Worked Example: Mutations in an Antibody Fv Against a (2Fe-2S)-Binding Protein

The target is a bacterial (2Fe-2S)-binding protein; the sequence may be one domain of it: MRTYTVEVEGFEPFAIDEGAKLALAIERAGIDISHRCGGNARCTTCRVAFLSKEPPMGAKEHDCLEEDGVLGEFRLSCQIRADRDMRVRVLMRASEQGWDPGVELEP

The starting antibody Fv, heavy chain (HC) then light chain (LC), each numbered sequentially from its first residue: VH: QVQLVQSGAEVKKPGASVKVSCKASGYSLDKSSMHWVRQAPGQGLEWIGKIRVKNDKAHFNQKFEDRATLTVDRSTSTVYMELSSLRSEDTAVYYCAKLLSRDKHYWGQGTTVTVSS VL: DIQMTQSPSSLSASVGDRVTITCRTSGNIFNELAWYQQKPGKAPKLLIYNAKNLADAVPSRFSGSGSGTDYTLTISSLQPEDFATYYCQHYLFGILTFGGGTKVEIK

Every structure and every verdict below was computed; no binding was measured.

1. The first variant carried the mutation HC K57E, in CDR-H2. In the starting model, K57 had no steady contact with the target. The prediction flagged K57E as a possible affinity gain, a plain one, so the mutation was kept and this variant became the parent. The new E57 formed a salt bridge with target R42. Reversing the charge probably helped by placing a negative group near a positive one.

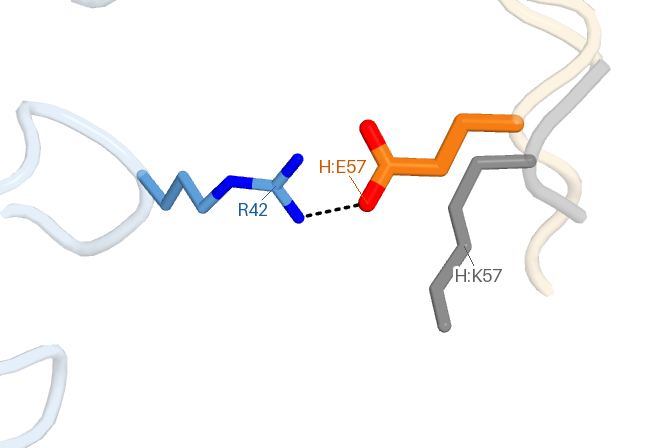
HC K57E near target R42, with the old side chain in gray, the new one in orange and the target's residues in blue. The close-ups each come from a single predicted structure, whose polar contacts are dashed; the text goes by what most predictions agree on, which may be fewer bonds.

2. This variant combined HC S33A, in CDR-H1, with HC L100E, in CDR-H3. In the parent, S33 hydrogen-bonded to target E67 through both its backbone and its side chain, while L100 packed against target D68. Scoring of the pair suggested much poorer binding to the target, and the parent stayed. No reliable model of the new contacts emerged. Alanine cannot make the serine's side-chain hydrogen bond, and E100 would bring negative charge towards an acidic residue; either could have contributed.

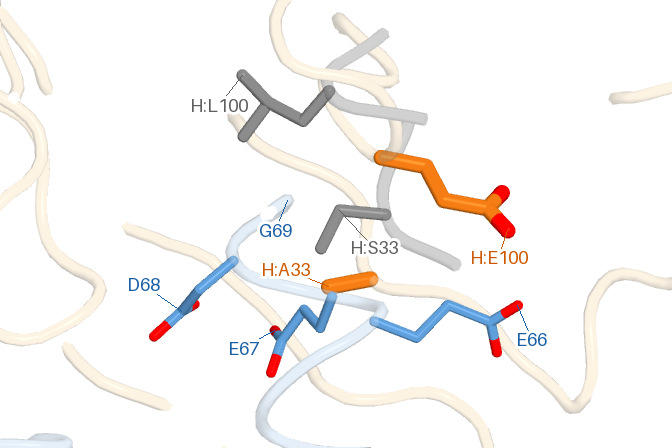
HC S33A and HC L100E, with target E66, E67, D68 and G69.

3. LC F30Y changed a CDR-L1 residue whose ring packed against target M92 and Q97. The mutation was expected to weaken the complex with the target severely, so F30 was retained. The tyrosine's contacts could not be modelled with confidence. The only chemical difference is an added hydroxyl, which may have been unwelcome on a ring lying partly against a hydrophobic methionine.

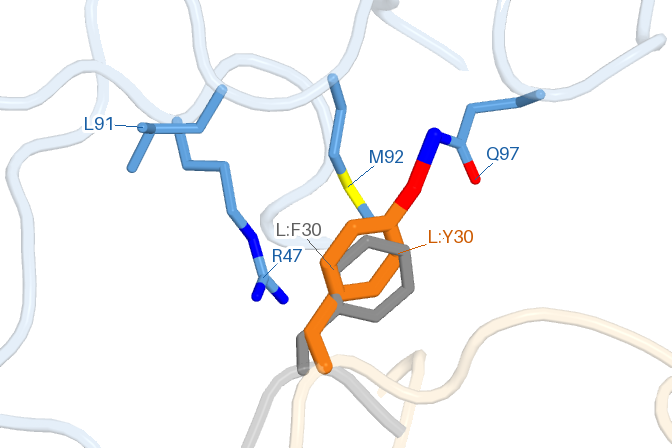
LC F30Y, with target R47, L91, M92 and Q97.

4. HC S33L and HC K50N were made together. S33 supplied the two kinds of hydrogen bond to target E67 already described, and K50, in CDR-H2, formed a salt bridge with the same glutamate. With both mutations, the binder was predicted to grip the target much worse, and neither was adopted. The model was too uncertain to show what replaced the lost contacts. Leucine has no polar side-chain group and asparagine no charge, so E67 probably lost much of its pairing, though the two effects cannot be separated.

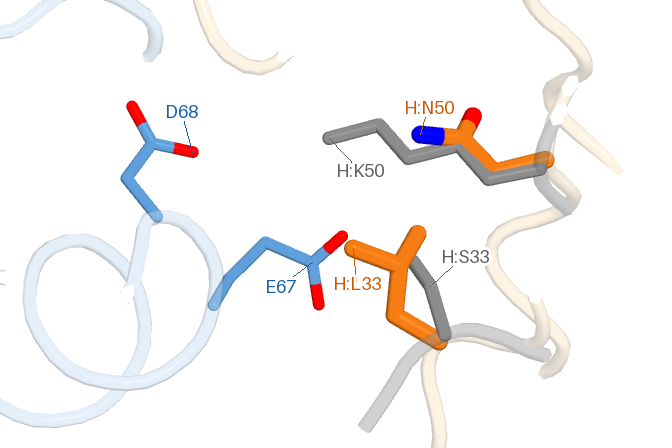
HC S33L and HC K50N laid onto the parent's pose, with target E67 and D68.

5. HC S33A appeared again, this time with LC F30Y. The parent residues were the serine bonded to target E67 and the phenylalanine packed on target M92 and Q97. The interface score for this pair was likely far worse than that of the parent, which was left unchanged. Again the new contacts could not be placed reliably. F30Y alone had already been predicted to do great harm, so this result does not reveal what S33A contributed.

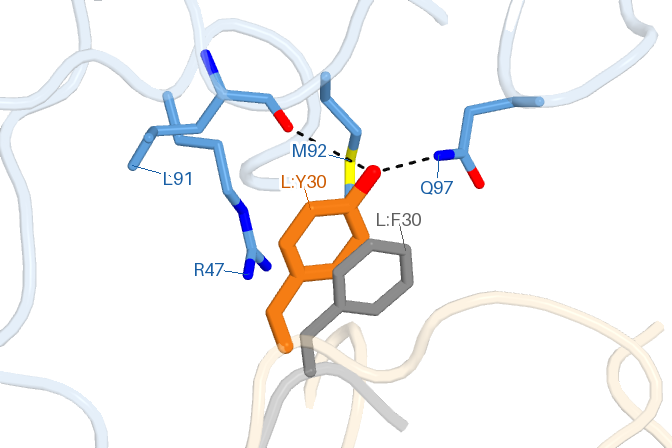
LC F30Y from the paired variant, with target R47, L91, M92 and Q97.

6. HC S32H replaced a CDR-H1 serine that made only slight contact with target E67. The variant was flagged as a possible affinity loss, and a large one; S32 stayed. H32 also touched E67 only lightly, so the contacts do not explain the size of the fall.

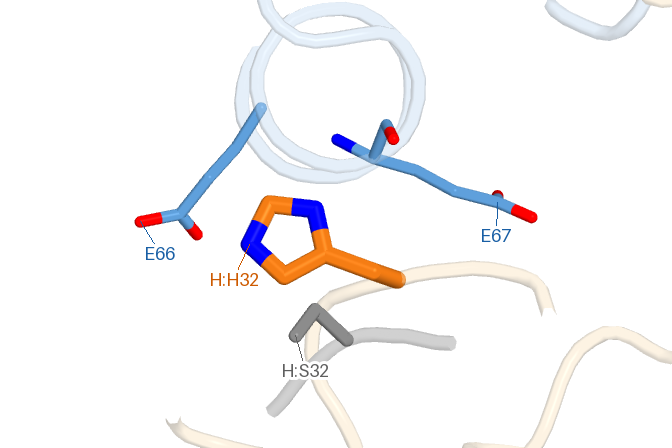
HC S32H, with target E66 and E67.

7. HC L99M, in CDR-H3, was paired with LC N50Y, in CDR-L2. L99 had no steady target contact, whereas N50 packed against target E73 and hydrogen-bonded to it. Scoring of the pair suggested much better binding to the target, and both mutations were carried forward with K57E in a new parent. M99 made only a slight contact with target G69. Y50 kept the packing on E73 but not the hydrogen bond, which LC N53 now supplied. Elsewhere, HC K31 gained a salt bridge with target D63 and HC S101 a hydrogen bond to target E66, while the E57 to R42 salt bridge and the packing of LC F93 on target W99 disappeared. Tyrosine's larger surface may have helped at E73, but the mutations were not tested apart.

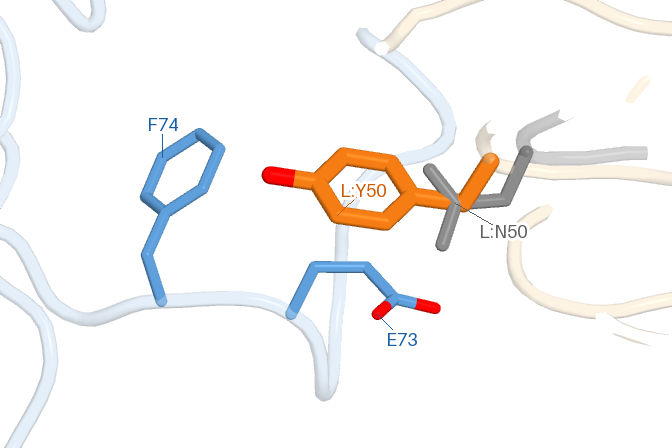
LC N50Y, with target E73 and F74.

8. HC S33R and HC S101W came next. S33 still bonded to target E67. S101 now hydrogen-bonded to target E66 and to the backbone of target V70 and L71, and packed on target G69 and L71. The pair was expected to weaken the complex with the target greatly, so the parent was kept. R33 did form salt bridges with target E67 and D68, but W101 retained only packing on L71, and the salt bridges from K31 to D63 and K50 to E67 were lost. The bulky tryptophan probably could not stand in for a small polar serine, although R33 may share the blame.

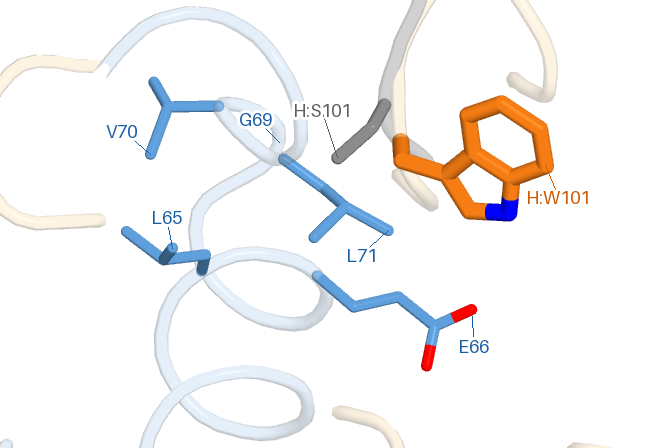
HC S101W, with target L65, E66, G69, V70 and L71.

9. HC S101Y tested the same serine alone, with its hydrogen bonds to target E66 and the V70 and L71 backbone. With this mutation, the binder was predicted to grip the target much worse, and serine was restored. Y101 packed on L71 without those hydrogen bonds. E57 regained its salt bridge with target R42, but salt bridges from HC K31 to D63 and HC R52 to E67 vanished, as did the N53 hydrogen bond to E73. The likeliest reason is size, since tyrosine also carries a hydroxyl.

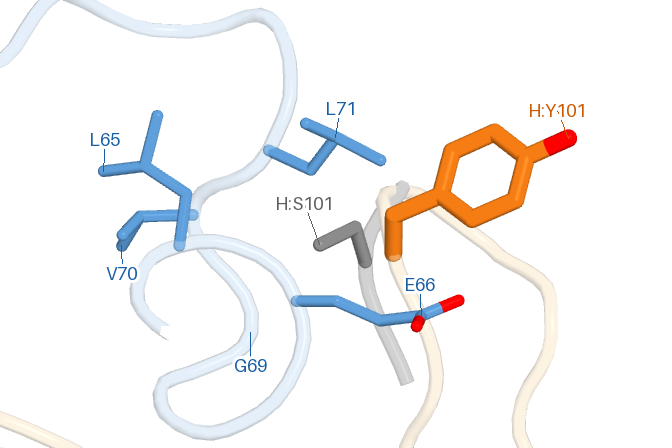
HC S101Y, with target L65, E66, G69, V70 and L71.

10. HC S101G took that position the other way, removing the side chain that made those hydrogen bonds and packed on target G69 and L71. The interface score for S101G was likely far worse than that of the parent, which remained in place. The whole pose shifted. G101 kept only a backbone-to-backbone hydrogen bond with target E67, and the K31 to D63 and K50 to E67 salt bridges gave way to new ones from HC K54 to D63 and HC R102 to E73. Glycine has no side chain to replace the serine's bonds, which probably mattered.

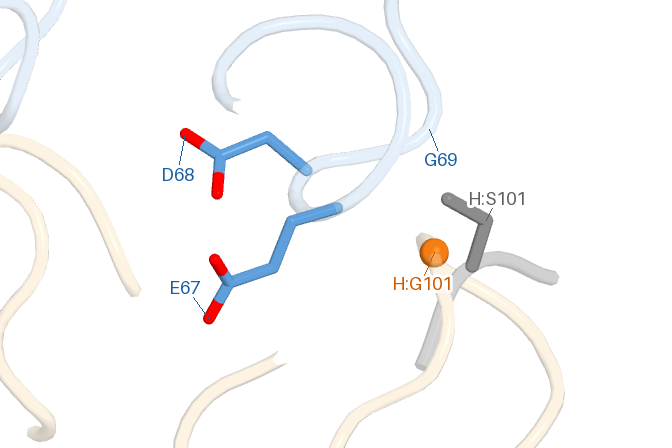
HC S101G, with the old binder laid onto the new pose, and target E67, D68 and G69.

11. LC E32S, in CDR-L1, was combined with LC Y91F, in CDR-L3. E32 formed a salt bridge with target R47 and packed on target V70; Y91 lightly touched target D68, G69 and V70. The pair was flagged as a possible affinity loss, again a large one, and was not adopted. Its contacts could not be modelled dependably. Serine has no charge to pair with R47, a plausible cause, but Y91F was never separated from it.

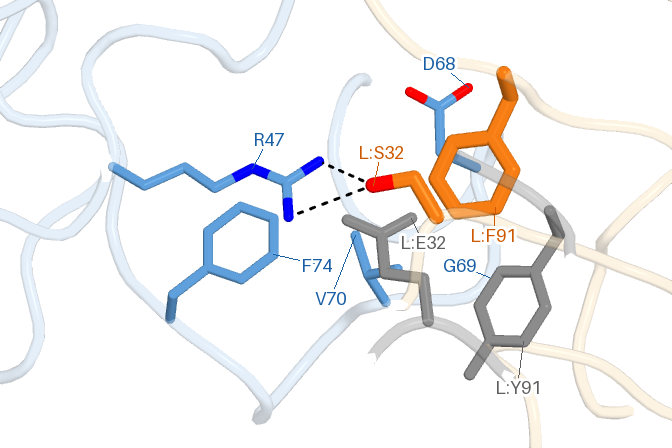
LC E32S and LC Y91F, with target R47, D68, G69, V70 and F74.

12. HC S33E was made with HC R102I, in CDR-H3. S33 bonded to target E67, and R102 only brushed target L71. Scoring of the pair suggested far poorer binding to the target, so the parent carried on. The new contacts remained unresolved. A glutamate facing E67 would probably be repelled by it; the part played by R102I is unknown.

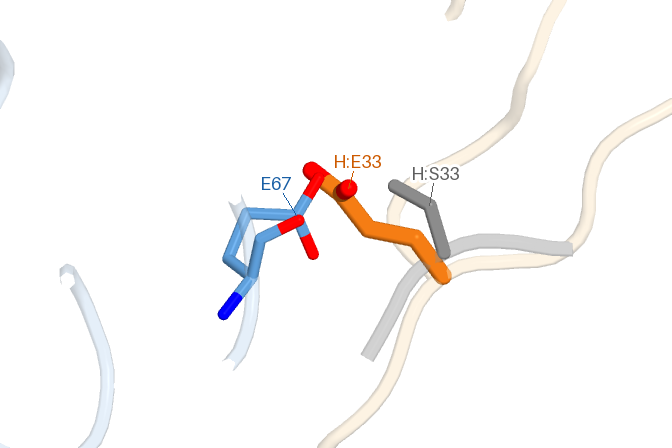
HC S33E laid onto the parent's pose, with target E67.

13. LC F30D was joined by LC G94S, in CDR-L3. F30 packed on target M92 and Q97, and G94 made slight contact with target D68. These mutations were expected to weaken the complex with the target markedly, and both were dropped. D30 hydrogen-bonded to Q97, and S94 to D68 and the backbone of target R42, yet the pose shifted and the K31 to D63 salt bridge and S101 to E66 hydrogen bond were lost. A small charged group probably could not replace the phenylalanine's hydrophobic surface, though G94S may also have contributed.

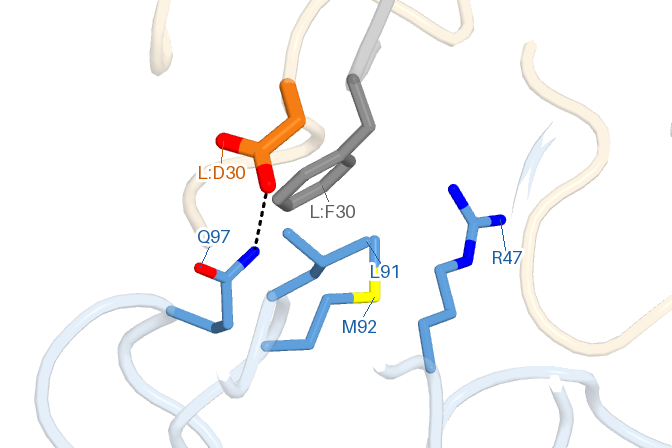
LC F30D, with target R47, L91, M92 and Q97.

14. LC L92Y altered a CDR-L3 leucine that made slight contact with target R47. With Y92, the binder was predicted to grip the target much worse, and L92 was kept. The tyrosine's contacts could not be determined, and so weak an original contact does not account for the result.

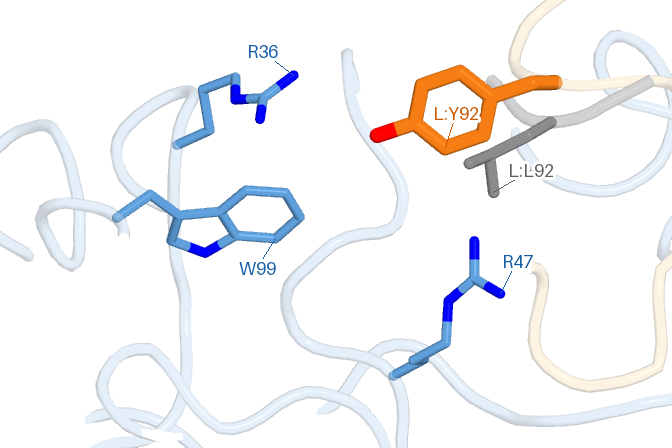
LC L92Y laid onto the parent's pose, with target R36, R47 and W99.

15. LC N53F replaced the CDR-L2 asparagine that hydrogen-bonded to target E73. The interface score for N53F was likely far worse than that of the parent, and N53 stayed. No dependable contacts were modelled for F53. Phenylalanine's side chain cannot form that hydrogen bond, which is a probable reason.

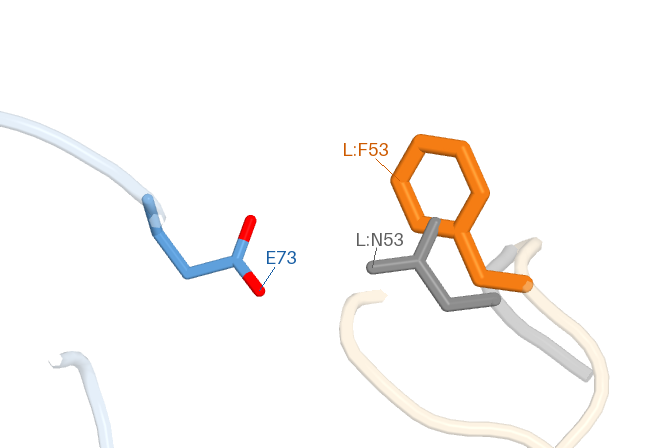
LC N53F laid onto the parent's pose, with target E73.

The best design overall was the variant from paragraph 7, carrying HC K57E, HC L99M and LC N50Y, and it was predicted to bind far better than the starting antibody: VH: QVQLVQSGAEVKKPGASVKVSCKASGYSLDKSSMHWVRQAPGQGLEWIGKIRVKNDEAHFNQKFEDRATLTVDRSTSTVYMELSSLRSEDTAVYYCAKMLSRDKHYWGQGTTVTVSS VL: DIQMTQSPSSLSASVGDRVTITCRTSGNIFNELAWYQQKPGKAPKLLIYYAKNLADAVPSRFSGSGSGTDYTLTISSLQPEDFATYYCQHYLFGILTFGGGTKVEIK

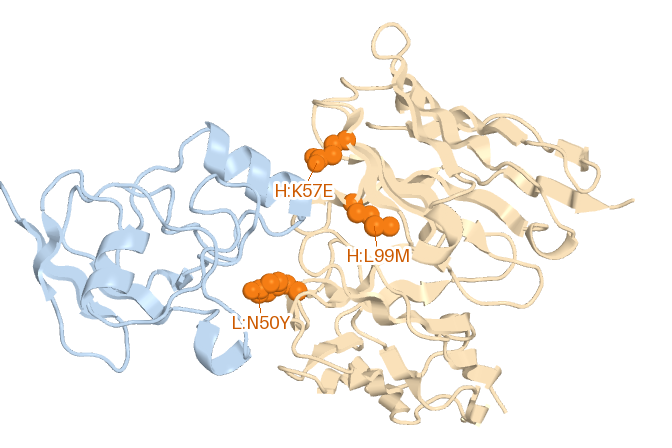
The whole final complex, with the target in pale blue, the binder in pale orange and the side chains that differ from the start as orange spheres.

What this target wants from a binder, according to the predictions, is first an answer to its acidic surface. They favor positive side chains in the heavy chain: K31 facing target D63, and K50 and R52 facing E67. Only K50 was mutated, and only alongside S33L, so its own value is unproven.

Small polar serines are favored beside those charges. At HC 101, tyrosine and glycine each failed alone in the predictions, and tryptophan failed in a pair, so a side chain that is small yet able to hydrogen-bond looks best. At HC 33, alanine, leucine, arginine and glutamate all fared badly, but always with a second mutation, so the case for serine there is suggestive. HC S32 also seems worth keeping, for reasons the contacts do not show.

In the light chain, the predictions favor a purely hydrophobic aromatic ring at position 30 against M92 and Q97, and asparagine at 53 for E73. Tyrosine at 50 is a promising partner for E73, though it was tested only with L99M. E32 appears suited to R47, again without an isolated test, and L92 is best left alone.

The predictions advise against bulk at HC 101, polar additions at LC 30, and negative charge facing E67 or D68. Negative charge is better aimed at the target's arginines, as K57E suggested, although its salt bridge with R42 was absent from the final model.